# Designing a minibinder for a Microbacteriaceae methyltransferase

The target is a methyltransferase from Microbacteriaceae.

Target sequence: MMDNTGTWVAVGPAGAVGSIRRASDGFHVELYGRRGRGGTYPSLETAKGAVHAALGPLADRPEFRAH

Starting binder sequence: NSEEEEEEEDKIDEEKSDRFWANVAYLIDEFLDPKEAQEIYKKIDKIFKKYPPKAVNKLIDKFFKAIKNDTKNPKHILKALLRIISELEKEEAQ

Modelled complex:
Amino acid sequence: MMDNTGTWVAVGPAGAVGSIRRASDGFHVELYGRRGRGGTYPSLETAKGAVHAALGPLADRPEFRAH
Amino acid sequence: NSEEEEEEEDKIDEEKSDRFWANVAYLIDEFLDPKEAQEIYKKIDKIFKKYPPKAVNKLIDKFFKAIKNDTKNPKHILKALLRIISELEKEEAQ
Repeated sequence: MMDNTGTWVAVGPAGAVGSIRRASDGFHVELYGRRGRGGTYPSLETAKGAVHAALGPLADRPEFRAH
Repeated sequence: NSEEEEEEEDKIDEEKSDRFWANVAYLIDEFLDPKEAQEIYKKIDKIFKKYPPKAVNKLIDKFFKAIKNDTKNPKHILKALLRIISELEKEEAQ
């Protein structure tokens, strides 16, 4: 079960683009729509980079809102 | 001016760092299997967390230079990234 400090929602200009969930084996990235495959990452910063990459590496960084 | 350069090297540029992570993820997740990608992510994460800002900035700058020089061959860019990581690991061990 995730807690409030273990989930982040990434928000771009048109709304939510994905989420990050902390688990025992790392940070799980879920990408909404057809933005990429997601995956599990060793740290929050690597997970945030993966979400950002799904928008395009030249795109503005999405806002990450902790839940 | 060497004094200005030292001040810049003492700090990590957050915007460059954010762009660095996005570009690394784009390259690695697209072209490597998850197990190989995980190993690279762990090495870079250690550099960001444990190494001085000068080393982190060097990693970032050299990686972007490699992208510009080899944008059409992801294997060459990946080899360059691994080489840069190895060089930084050697320098820190000294």

All structures and binding outcomes here are computed predictions, and none has been measured.

## 1. Lys42Ser

Is the Lys42Ser design predicted to retain, exceed or fall short of the binding of the starting template? It falls short. Lys42, in the binder's second helix, rests against the target's Pro42, and with serine the complex can no longer be modelled reliably. Lysine's hydrocarbon stem probably supplies a surface for the proline ring that serine is too short to offer.

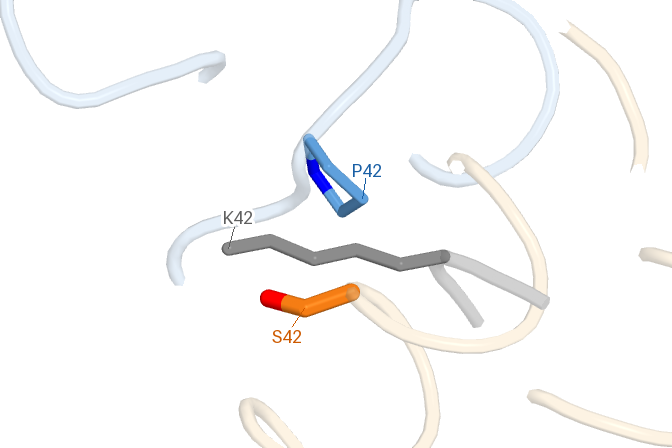
Lys42Ser beside the target's Pro42, with the old side chain in gray, the new one in orange and target residues in blue. In every panel, a dashed line is a polar contact in that particular model; the discussion ignores those that don't recur across predictions.

## 2. Ala22Thr and Ala25Phe

Are Ala22Thr and Ala25Phe together likely to strengthen binding? No, they probably weaken it greatly. These alanines in the binder's first helix lie against the target's His52 and Ala50, respectively, and the double mutant finds no convincing placement. Larger side chains may hold the helix away from the target, though this design cannot apportion the blame between them.

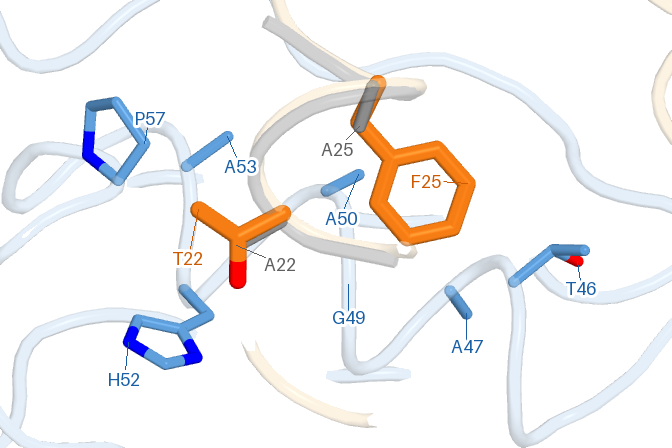
Ala22Thr and Ala25Phe laid onto the template's pose, near the target's Gly49, Ala50, His52 and Ala53.

## 3. Tyr41Arg

Is Tyr41Arg predicted to improve on the template? No, it is a large step backward. The binder's Tyr41 reaches from the second helix to the target's Tyr41, Pro42 and Thr46. With arginine, the docking becomes uncertain. A flat aromatic ring seems to suit this uncharged patch much better than a flexible chain with a charged tip.

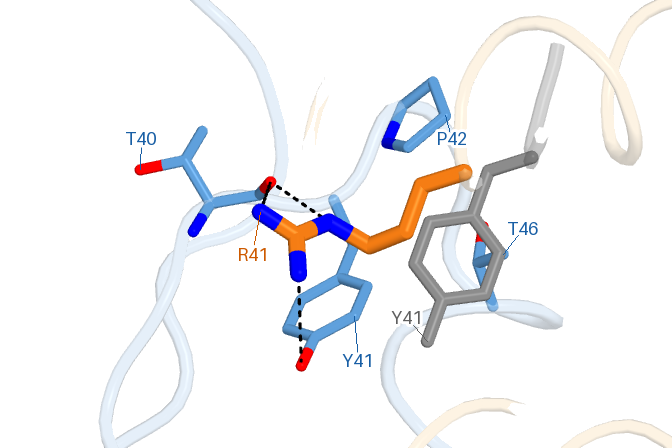
Tyr41Arg with the target's Thr40, Tyr41, Pro42 and Thr46.

## 4. Tyr26Leu

Should we expect tighter, looser or the same binding from Tyr26Leu? Much looser. Tyr26, in the binder's first helix, leans on Pro57 in a target loop, while the leucine design has no dependable bound arrangement. Aromatic rings often stack well with proline, so being hydrophobic may not be enough at this position.

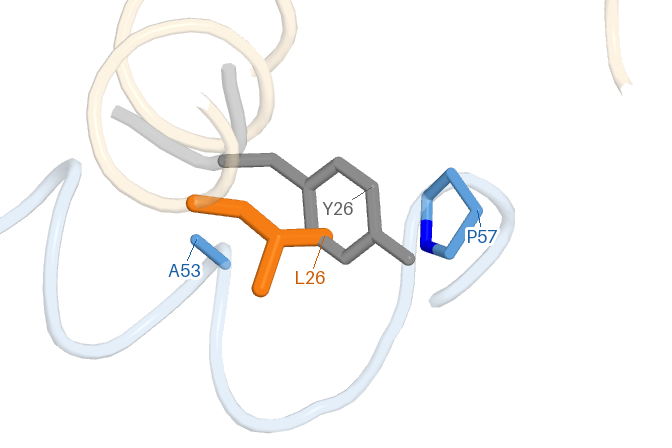
Tyr26Leu near the target's Ala53 and Pro57.

## 5. Ala22Ser

Does Ala22Ser retain, exceed or fall short of the template's predicted binding? It falls far short. Alanine's methyl group meets the target's His52, and serine leaves the binder without a well-defined position. The mutation adds only a hydroxyl, which suggests a snug site where a polar group gives up water and gains no partner.

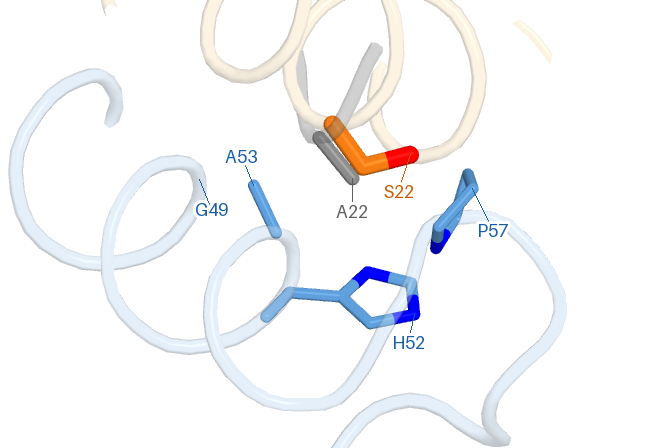
Ala22Ser among the target's Gly49, His52, Ala53 and Pro57.

## 6. Glu30Phe

Is Glu30Phe likely to strengthen binding? No, it probably weakens it a great deal. Glu30, in the binder's first helix, has no lasting contact with the target, yet the phenylalanine design cannot be placed with confidence. The contacts do not explain this loss.

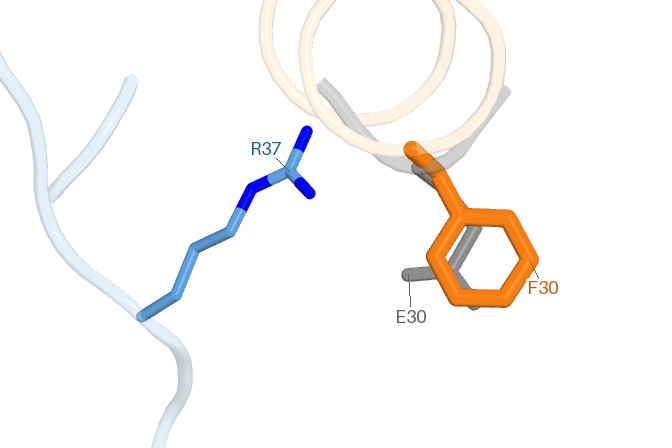
Glu30Phe laid onto the template's pose, near the target's Arg37.

## 7. Gln38Val

Would Gln38Val be a predicted improvement on the template? No, it is a step backward. Gln38, in the binder's second helix, only grazes the target's Thr40, Tyr41 and Pro42, and valine yields no trustworthy model of the complex. Valine is shorter, and its branching next to the backbone suits helices poorly, so it may lose both reach and stability.

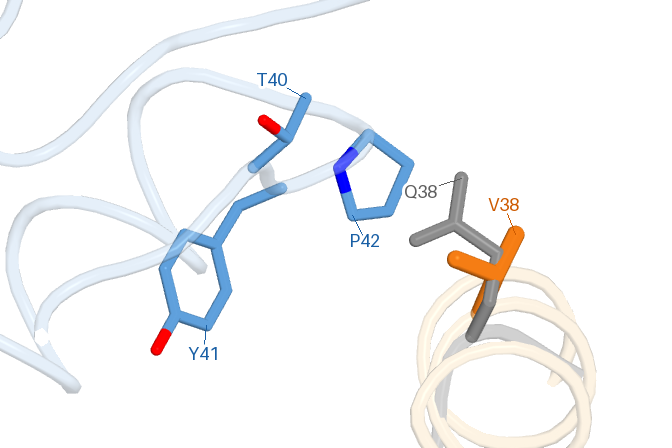
Gln38Val laid onto the template's pose, beside the target's Thr40, Tyr41 and Pro42.

## 8. Asp29Lys

What is the forecast for Asp29Lys: tighter, looser or the same binding? Much looser. Asp29, in the binder's first helix, forms a hydrogen bond with the target's Tyr41. With lysine, no clear binding mode emerges. The longer chain may overshoot that partner, and it could bring a positive charge close to the target's Arg37.

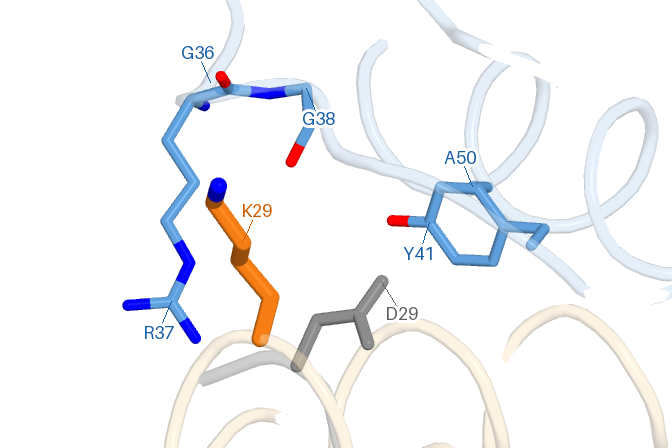
Asp29Lys laid onto the template's pose, near the target's Arg37, Tyr41 and Ala50.

## 9. Gln38Phe

Is Gln38Phe expected to retain, exceed or fall short of the template's binding? It exceeds it. Where glutamine only skims the target's Thr40, Tyr41 and Pro42, phenylalanine settles against them. Since valine fares worse here, the gain probably comes from the ring's reach and broad face, beyond simple greasiness. Phe38 joins the template.

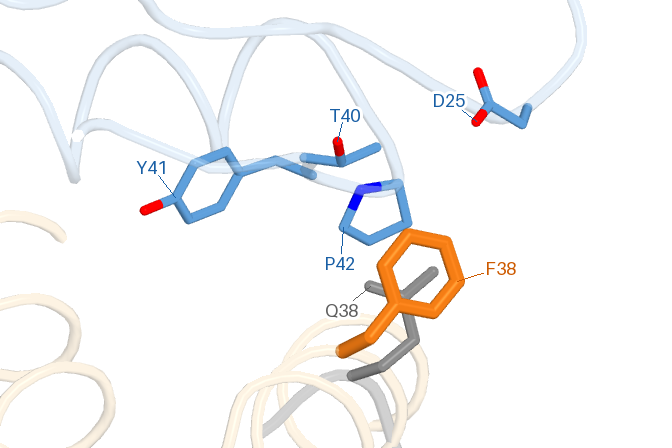
Gln38Phe with the target's Asp25, Thr40, Tyr41 and Pro42.

## 10. Ala22Gly

Is Ala22Gly likely to strengthen binding? No, it probably weakens it sharply. Glycine removes the methyl group that touches the target's His52, and the predicted complex becomes unreliable. It may also loosen the binder's helix. Taken with the serine result, this suggests that the site wants a small nonpolar side chain.

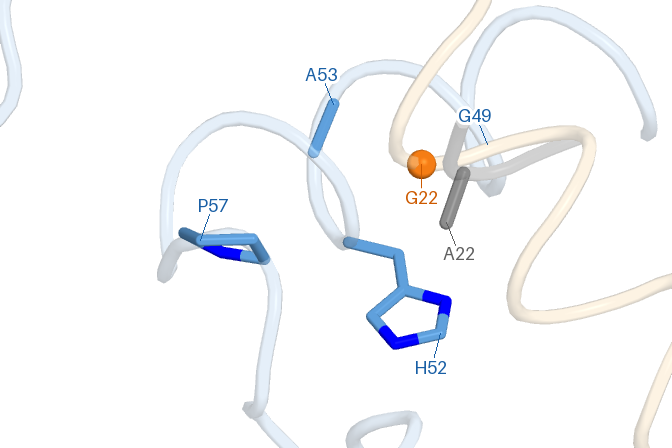
Ala22Gly among the target's Gly49, His52, Ala53 and Pro57.

## 11. Pro34Asp

Is Pro34Asp predicted to improve on the template? No, it sets the design back. Pro34, at the start of the binder's second helix, brushes the target's Arg37, whereas aspartate makes no consistent contact. Opposite charges might seem a natural match, but no salt bridge appears, perhaps because aspartate is too short to find a partner.

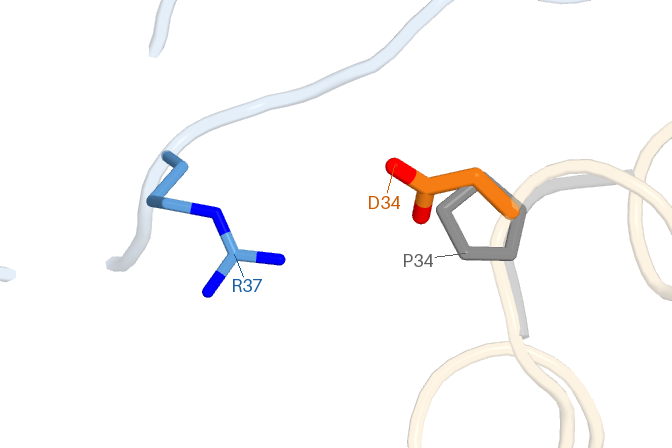
Pro34Asp near the target's Arg37.

## 12. Asp29Asn

Is Asp29Asn modelled to bind more tightly, more loosely or the same? More tightly. Aspartate both touches the target's Tyr41 and hydrogen-bonds to it, and asparagine keeps the hydrogen bond. No new contact accounts for the gain. A neutral amide may simply be easier to shield from water than a carboxylate, while preserving the short reach that lysine lacks. Asn29 is carried forward.

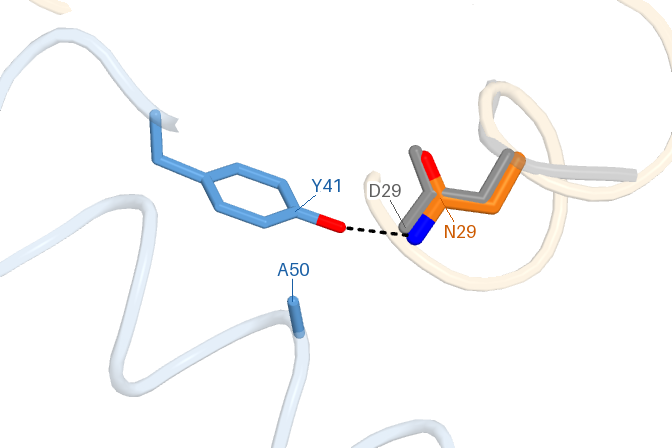
Asp29Asn with the target's Tyr41 and Ala50.

## 13. Trp21Met and Pro34Glu

With Trp21Met and Pro34Glu, does predicted binding match, exceed or fall short of the template's? It far exceeds it. In the binder's first helix, Trp21 lies against the target's Thr46, and methionine keeps that contact while adding Gly49. A flexible chain may follow the target helix more closely than a rigid ring.

The binder's Pro34 has no persistent contact in this template, but glutamate hydrogen-bonds to the backbone of the target's Thr40. Its extra carbon may provide the reach that aspartate lacks. This design alone cannot divide the credit, and both mutations enter the template.

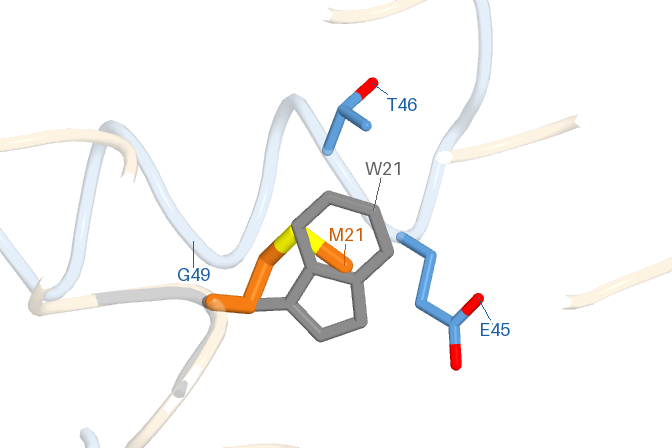
Trp21Met with the target's Glu45, Thr46 and Gly49.

## 14. Lys43Arg

Is Lys43Arg likely to strengthen binding? No, it is probably neutral. Neither residue at this position in the binder's second helix engages the target, and the positive charge is preserved, so there is little to gain or lose. The template keeps Lys43.

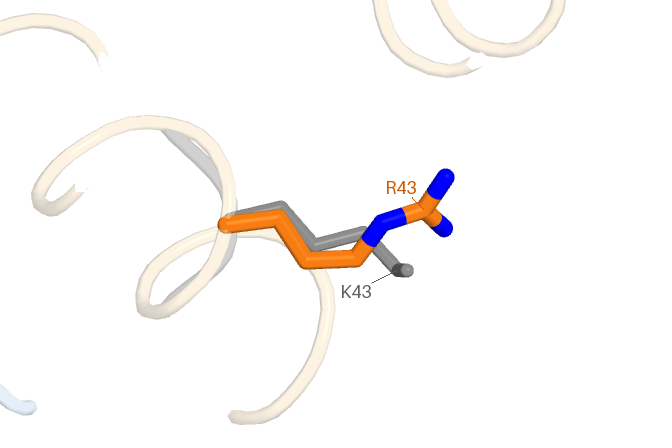
Lys43Arg, with no target residue close enough to be drawn.

## 15. Lys49Glu

Do the predictions make Lys49Glu an improvement on the template? No, the two are roughly equal. Lys49, in the binder's second helix, has only glancing contact with the target's Ser43, and glutamate loses it. A close approach between like charges, the binder's Asp45 and the target's Glu45, also disappears. These effects may cancel, or both may be minor. Lys49 stays.

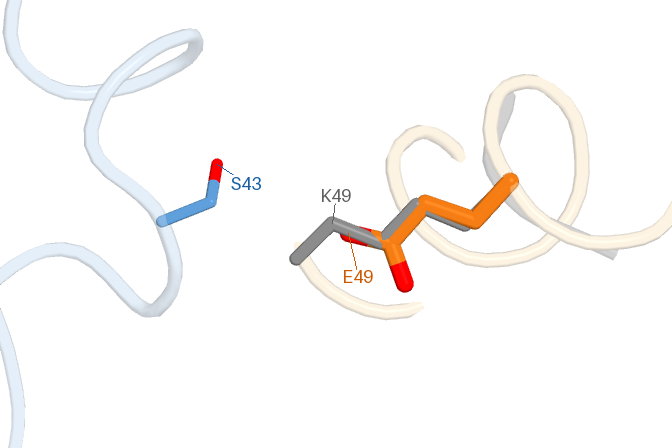
Lys49Glu near the target's Ser43.

## 16. Ala25Leu

Would you expect tighter, looser or the same binding from Ala25Leu? The prediction is looser. Alanine touches the target's Ala50, and leucine extends this to the target's Tyr41 and Gly49. However, the binder's Met21 loses Gly49, and its Asn29 loses the hydrogen bond and close contact it has with the target's Arg37 in this template.

The extra bulk seems to gain local contact at the expense of its neighbors, which also fits the poor showing of the design containing Phe25. Ala25 stays.

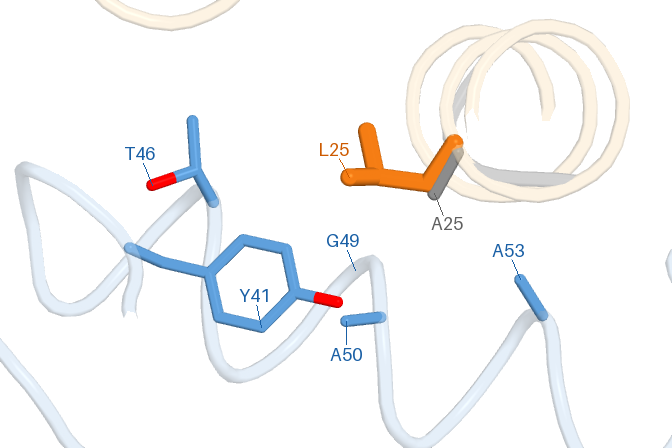
Ala25Leu among the target's Tyr41, Thr46, Gly49, Ala50 and Ala53.

## 17. Glu34Pro

Is Glu34Pro predicted to retain, exceed or fall short of the template's binding? It falls far short. Restoring proline trades the hydrogen bond to the target's Thr40 backbone for a faint touch on its Arg37. Elsewhere, the binder's Asn29 lets go of Arg37 and its Tyr26 parts from the target's Pro57, suggesting that glutamate helps seat the whole binder.

Because Met21 remains, this design shows that Glu34 matters in its own right, though methionine's share is still unknown. The template keeps Glu34.

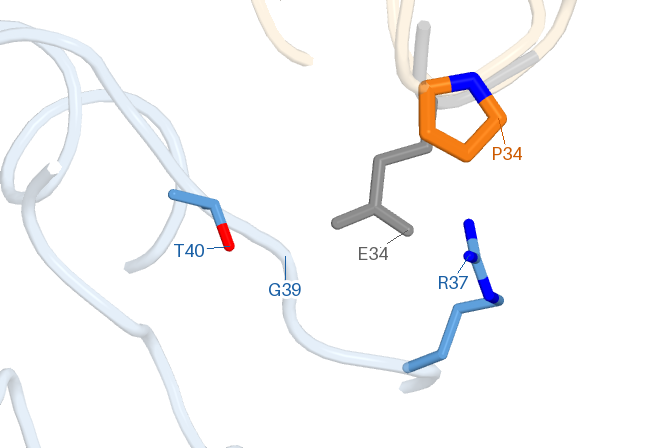
Glu34Pro near the target's Arg37, Gly39 and Thr40.

## 18. Asn23Ile

Is Asn23Ile likely to strengthen binding? Yes, it likely does. Asn23, in the binder's first helix, hardly reaches the target's Pro57, whereas isoleucine nestles against it. A nonpolar side chain probably complements the proline ring better than an amide, adding to the cover from the binder's Tyr26. Ile23 is kept.

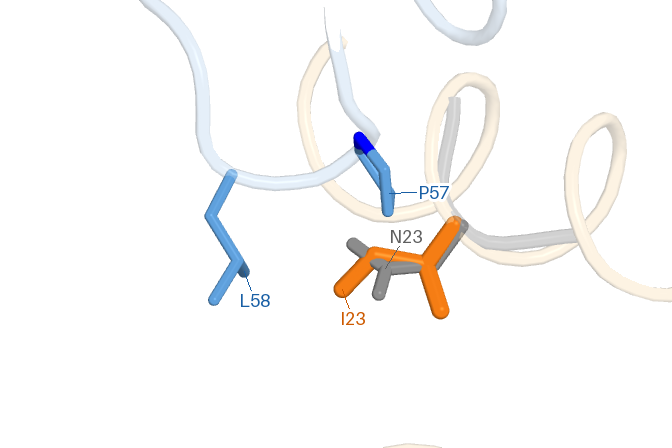
Asn23Ile with the target's Pro57 and Leu58.

## What this target wants from a binder

The best design carries Trp21Met, Asn23Ile, Asp29Asn, Pro34Glu and Gln38Phe. It is predicted to bind far better than the starting design, with a confidently modelled interface.

Final binder sequence: NSEEEEEEEDKIDEEKSDRFMAIVAYLINEFLDEKEAFEIYKKIDKIFKKYPPKAVNKLIDKFFKAIKNDTKNPKHILKALLRIISELEKEEAQ

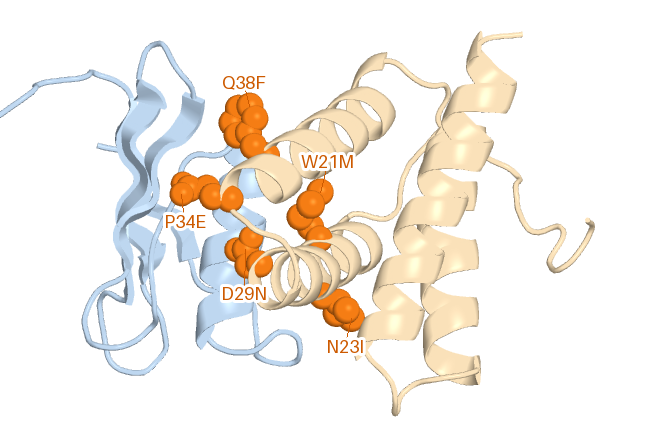
The whole final complex, with the target in pale blue, the binder in pale orange and the side chains that differ from the start as orange spheres.

Along the binder's first helix, the predictions favor alanine at positions 22 and 25, facing the target helix around Ala50 and His52. They favor nonpolar cover for the target's Pro57, from Ile23 and aromatic Tyr26, and a short, neutral hydrogen-bonding residue, Asn29, for the target's Tyr41. The binder's Met21 fits against the target's Thr46 and Gly49, though its benefit is never tested alone.

Along the binder's second helix, they favor aromatic rings at positions 38 and 41 and the long stem of Lys42, all gathered around the target's Pro42. Glutamate is preferred at binder position 34, although its hydrogen bond to the target's Thr40 is not among the final model's main contacts.

Polar contacts complete that model. The binder's Asp18 forms a salt bridge with the target's Arg61, its Arg19 hydrogen-bonds to the backbone of the target's Pro57, Leu58 and Ala59, and its Asp45 hydrogen-bonds to the target's Ser43. None of these binder positions is tested by mutation. The binder's Lys49 pairs with the target's Glu45, although reversing its charge in an earlier template makes little difference.

The predictions argue against bulk at binder position 25, serine or glycine at 22, and replacing the tyrosines with leucine at 26 or arginine at 41. They also disfavor lysine at 29, phenylalanine at 30, proline or aspartate at 34, and short side chains at 38 and 42. Overall, they favor adding nonpolar surface where a side chain only just reaches the target, while keeping the alanines where the fit is already close.